Q: The target is a GCN5-related N-acetyltransferase from Rhodomicrobium: MTASPHGPFENLRHDLGDALILRPLKPEHAKALGAAMAEIPPWSVVNWSAPSIAASLQREVPALKRFEVLQDGRLAGIVAIQNPFLHGPYLQLFCVLPEFQGRGLGHRLLQWMEDEAHKGGARQLWLCVSTFNTRAEALYRRFGFEQAGLFDKLAIDESDEIFMRKRLF

The starting binder is a nanobody, numbered sequentially along its chain: QVKLEESGGGLVQAGGSLRLSCAASGRTKRIFEMGWFRQTPGKERELVAAILLKVDFTHYADSVKGRFTISRDNAKSTVYLQMNSLKPEDTAVYYCAAERHIFGLDYWGPGTQVTVSS

A: All structures and outcomes here are computed predictions, and none has been confirmed by experiment.

Q: The first variant is Ile31Leu + Arg100Tyr + Ile102Val in the binder. What happens?

A: Ile31 grazes target Leu154, Arg100 has no steady partner, and Ile102 rests on target Trp48. The modelled interaction gets weaker. No reliable pose emerges, so the contacts cannot show which substitution is responsible.

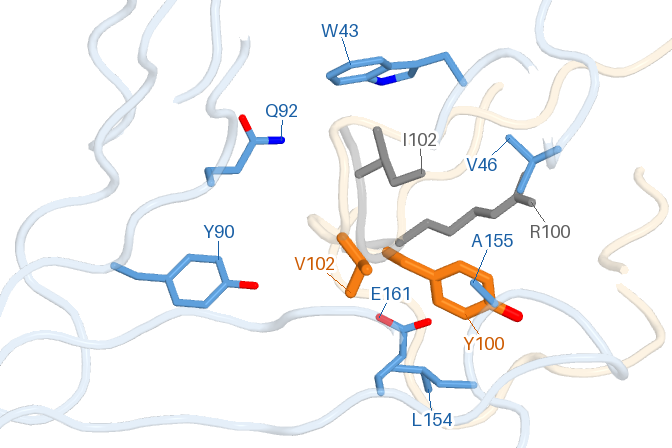
Ile102Val and Arg100Tyr near target Trp43, Tyr90 and Leu154, with old side chains gray, new ones orange and target residues blue. These views use one predicted model apiece and draw its polar contacts as dashes; some don't hold up in repeat predictions, and the text doesn't count them.

Q: What about Lys54Trp + Val55Leu + Phe103Leu?

A: Lys54 and Val55 in CDR2 touch target Phe151, and the lysine also salt-bridges to Asp152 and hydrogen-bonds to its backbone. Phe103 lies against target Trp48. The calculation disfavors the variant and leaves its placement uncertain. Losing the charge pair may contribute, but that effect is not isolated.

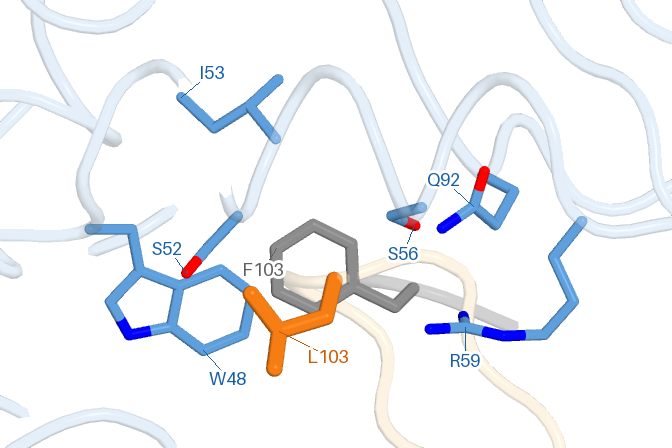
Phe103Leu overlaid on the parent pose, near target Trp48 and Arg59.

Q: And Phe57Val alone?

A: Phe57 sits against target Leu86, Trp126 and Phe163. With valine, the modelled interaction weakens. There is no dependable pose, but valine is probably too short to cover this hydrophobic patch.

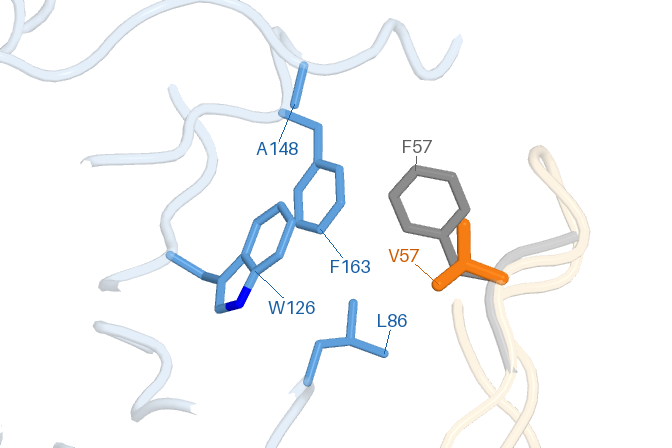
Phe57Val overlaid on the parent pose, beside target Leu86, Trp126 and Phe163.

Q: What does Arg30His do in CDR1?

A: Arg30 runs along target Leu154, Ala155 and Ile156, hydrogen-bonding to the Ala155 backbone and pairing with Asp157. Histidine is disfavored, and its contacts are unresolved. Shorter and mostly neutral, it likely cannot replace the salt bridge.

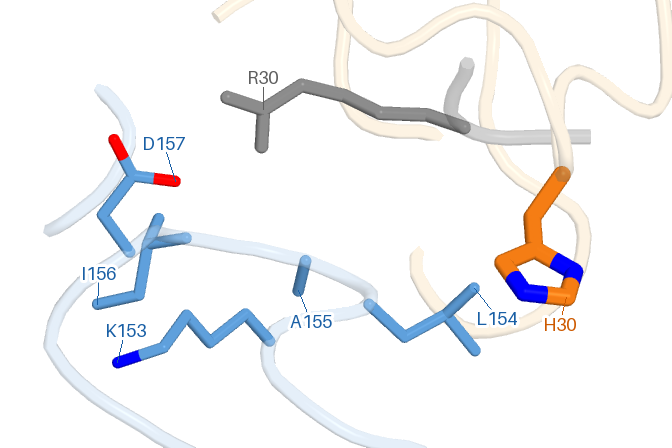
Arg30His beside the target stretch from Lys153 to Asp157.

Q: How does Leu52Arg fare?

A: Leu52 in CDR2 nestles against target Phe85 and Phe163. The predicted interaction gets weaker, with no clear docking position. Burying a charge against these rings is plausibly costly.

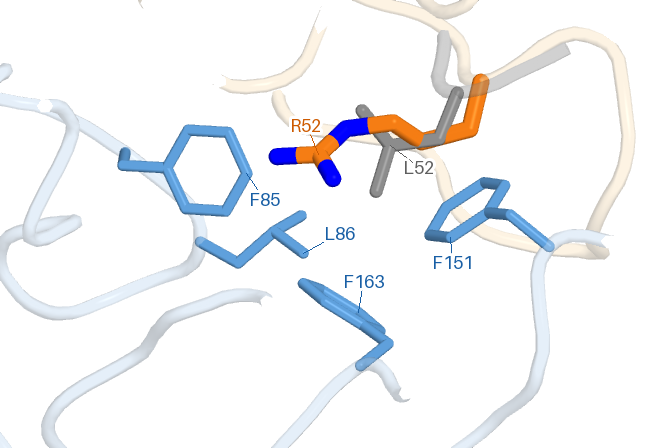
Leu52Arg overlaid on the parent pose, near target Phe85 and Phe163.

Q: What comes of Phe57Val + Phe103Tyr + Leu105Ile?

A: Phe57 covers the target patch around Leu86, while Phe103 meets target Trp48 and Leu105 meets Val61. This combination is disfavored and yields no trustworthy pose. Phe57Val already hurts alone and could account for the loss.

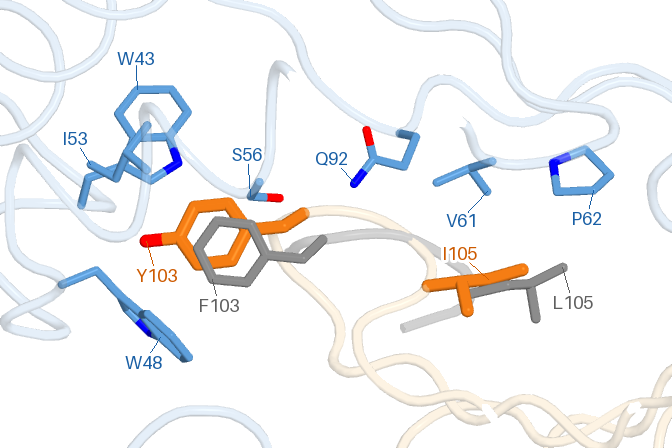
Phe103Tyr and Leu105Ile near target Trp48, Val61 and Pro62.

Q: And Arg30Lys + Lys54Tyr + His101Gln?

A: Arg30 and Lys54 pair with target Asp157 and Asp152. His101 touches target Cys128 and Leu154 and hydrogen-bonds to Glu161. The modelled interaction is weaker, and the arrangement is uncertain. Altering the partners of several acidic residues together may be the cause.

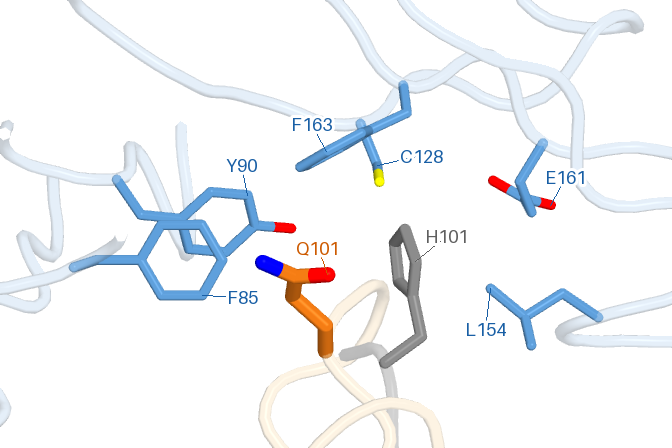
His101Gln among target Cys128, Leu154 and Glu161.

Q: What is the effect of Leu52Phe + Thr58Asn + Arg100Glu?

A: Leu52 contacts target Phe85 and Phe163, Thr58 brushes target Leu86, and Arg100 makes no lasting contact. The calculation disfavors the set without settling on a pose. Crowding at position 52 and charge reversal at 100 are both possible reasons.

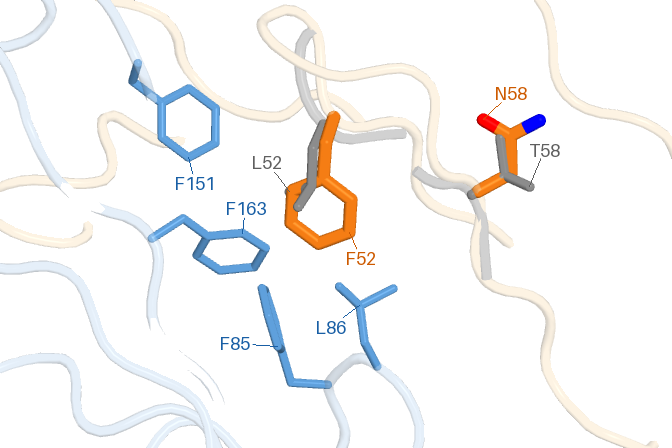
Leu52Phe and Thr58Asn overlaid on the parent pose, near target Phe85, Leu86 and Phe163.

Q: How about Leu52Tyr + Val55Ile + Ile102Leu?

A: All the original residues lean on target rings: Leu52 on Phe85 and Phe163, Val55 on Phe151, and Ile102 on Trp48. The modelled interaction gets weaker, and the new contacts cannot be assigned. Tyrosine may be too bulky, though its effect is mixed with the others.

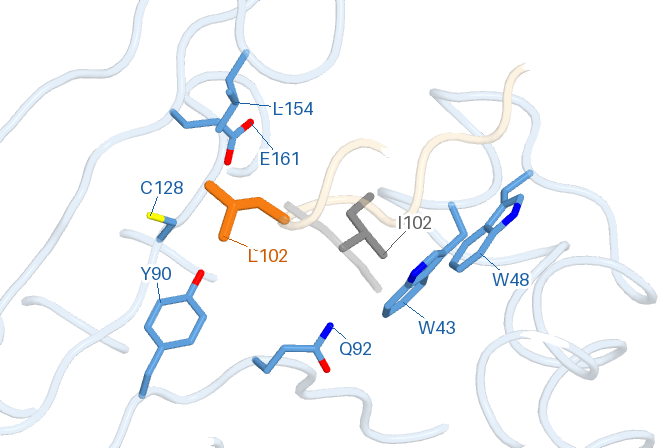
Ile102Leu near target Trp43, Trp48 and Tyr90.

Q: What happens with Leu52Pro?

A: This replaces the same leucine facing target Phe85 and Phe163. It is disfavored, so the starting design remains the parent sequence. No convincing pose results. Proline has less reach and lacks a backbone NH, so it may disturb both packing and local structure.

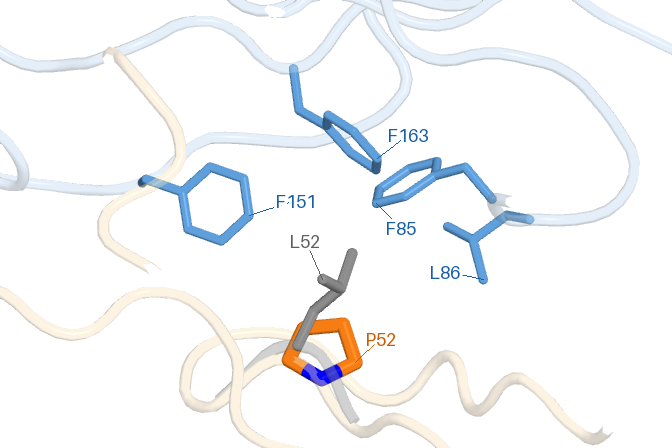
Leu52Pro overlaid on the parent pose, beside target Phe85 and Phe163.

Q: And Val55Leu by itself?

A: Val55 touches only Phe151 on the target. The modelled interaction gets much stronger, and this variant becomes the parent sequence. Leu55 keeps Phe151 and also reaches target Gly149 and Phe163, suggesting that the longer side chain fills this nonpolar surface better. The earlier loss with Lys54Trp + Val55Leu + Phe103Leu therefore probably involves one or both of the other substitutions.

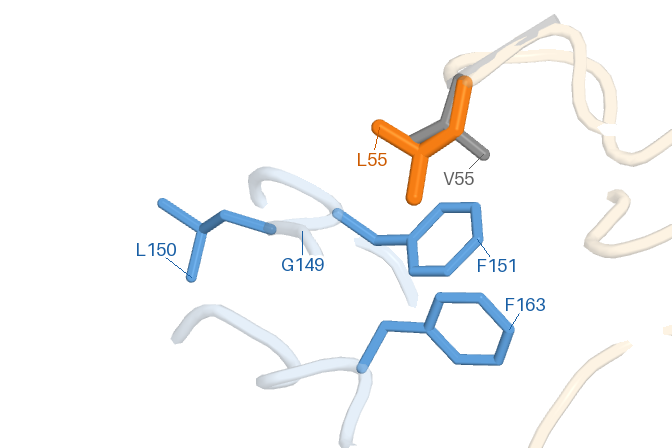
Val55Leu against target Gly149, Phe151 and Phe163.

Q: What does Glu99Gln + His101Arg + Ile102Phe do in CDR3?

A: In the current parent, Glu99 skims target Gln82 and Gln92. His101 hydrogen-bonds to target Tyr90 and Glu161 and touches Cys128 and Leu154, while Ile102 now rests on target Pro42. The calculation strongly favors the variant, and all three substitutions are carried forward.

Gln99 hydrogen-bonds to target Gln82. Arg101 gives up the Tyr90 bond but salt-bridges to Glu161, bonds to the Cys128 backbone and extends its packing to Ala155. Phe102 spreads over target Pro42, Val46, Trp48 and Ala155, and its backbone bonds to Gln92, while binder Phe103 loses contact with Val46. Better charge pairing and fuller hydrophobic coverage probably help, but no single substitution can take the credit.

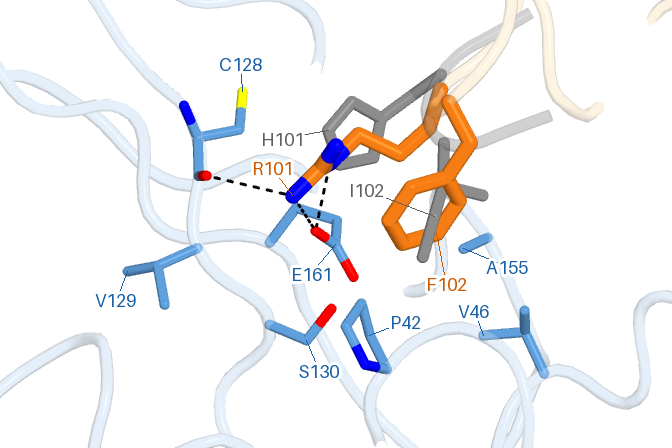
His101Arg and Ile102Phe with target Pro42, Val46, Cys128 and Glu161.

Q: What about Lys54Arg?

A: In this parent, Lys54 makes only glancing contact with target Asp152. The modelled interaction is essentially unchanged, so lysine stays. Arg54 forms a salt bridge with Asp152 and a hydrogen bond to its backbone, and binder His59 gains contact with target His87. These added contacts do not explain the flat result.

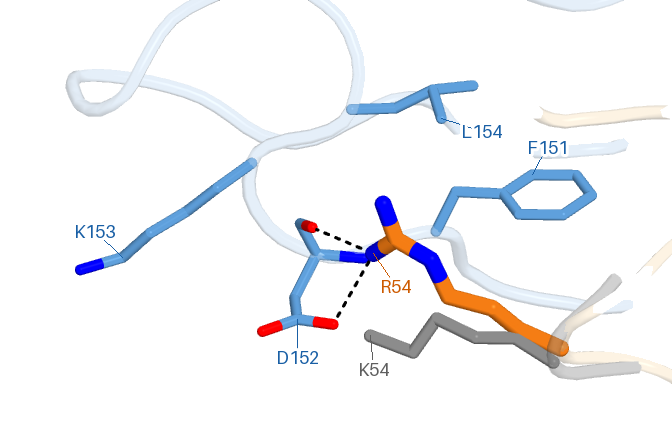
Lys54Arg beside target Phe151 and Asp152.

Q: How does Glu33Asp fare?

A: Glu33 in CDR1 hydrogen-bonds to target Gln82 and lies against Phe85. The modelled interaction gets much weaker, so glutamate stays. The variant cannot be placed reliably. Aspartate keeps the charge but is one carbon shorter, which suggests that reach matters here.

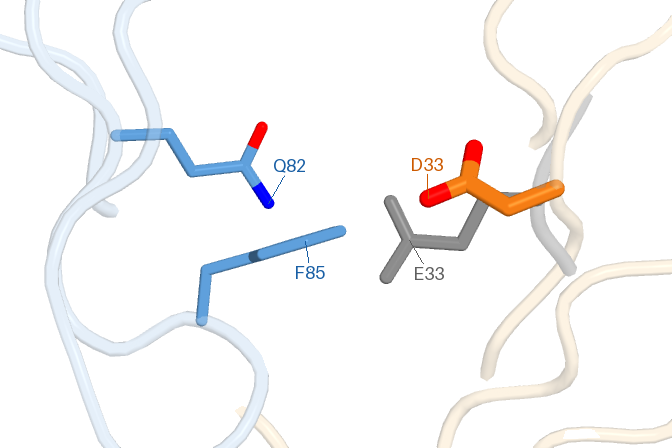
Glu33Asp next to target Gln82 and Phe85.

Q: And Leu105Tyr?

A: Leu105 in CDR3 only brushes target Val61, Pro62 and Gln82. Tyrosine is favored by the calculation and joins the parent sequence. Its own light contacts with Val61 and Gln82 do not explain the gain. Elsewhere, binder Phe32 picks up target Phe163 and binder Phe37 picks up Pro62, so the benefit may come from a shift in how the nanobody sits.

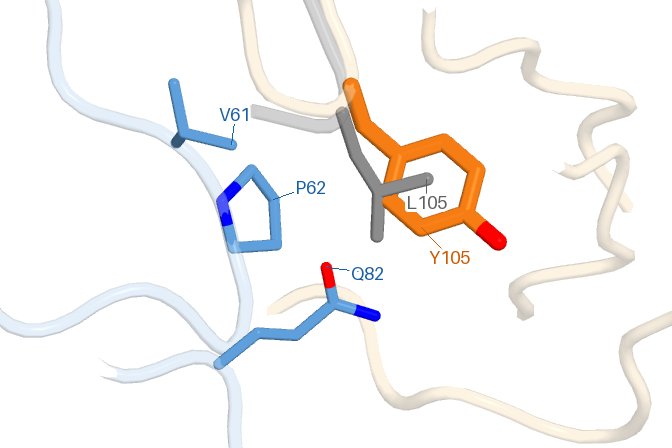
Leu105Tyr near target Val61, Pro62 and Gln82.

Q: Which design comes out best overall?

A: The one carrying Val55Leu + Glu99Gln + His101Arg + Ile102Phe + Leu105Tyr. Its interface is confidently predicted, and its modelled interaction is much stronger than at the start. Its sequence is: QVKLEESGGGLVQAGGSLRLSCAASGRTKRIFEMGWFRQTPGKERELVAAILLKLDFTHYADSVKGRFTISRDNAKSTVYLQMNSLKPEDTAVYYCAAQRRFFGYDYWGPGTQVTVSS

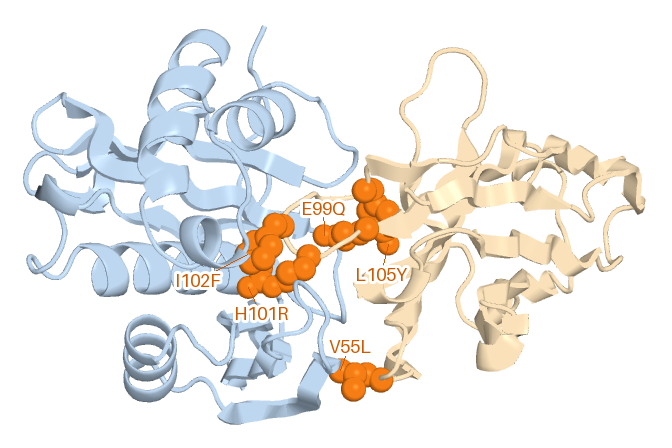
The final complex, with the target pale blue, the binder pale orange and side chains that differ from the start as orange spheres.

Q: What does this target want from a binder?

A: The predictions favor hydrophobic coverage of target Phe85, Leu86, Phe151 and Phe163, supplied by binder Phe32, Leu52, Leu55 and Phe57. Binder Phe102 and Phe103 cover a second patch around target Trp48, framework Phe37 and Trp108 meet target Pro62, and tyrosine is preferred over leucine at binder position 105.

The favored design also has long polar side chains: binder Arg30 and Arg101 pair with target Asp157 and Glu161, and binder Glu33 and Gln99 reach target Gln82. Binder Asp106 adds a salt bridge to target Arg59.

The calculation argues against shortening binder Glu33 or Phe57, replacing Arg30 with histidine, or putting arginine or proline at position 52. Aromatic residues at 52 are also suspect, though they appear only alongside other substitutions.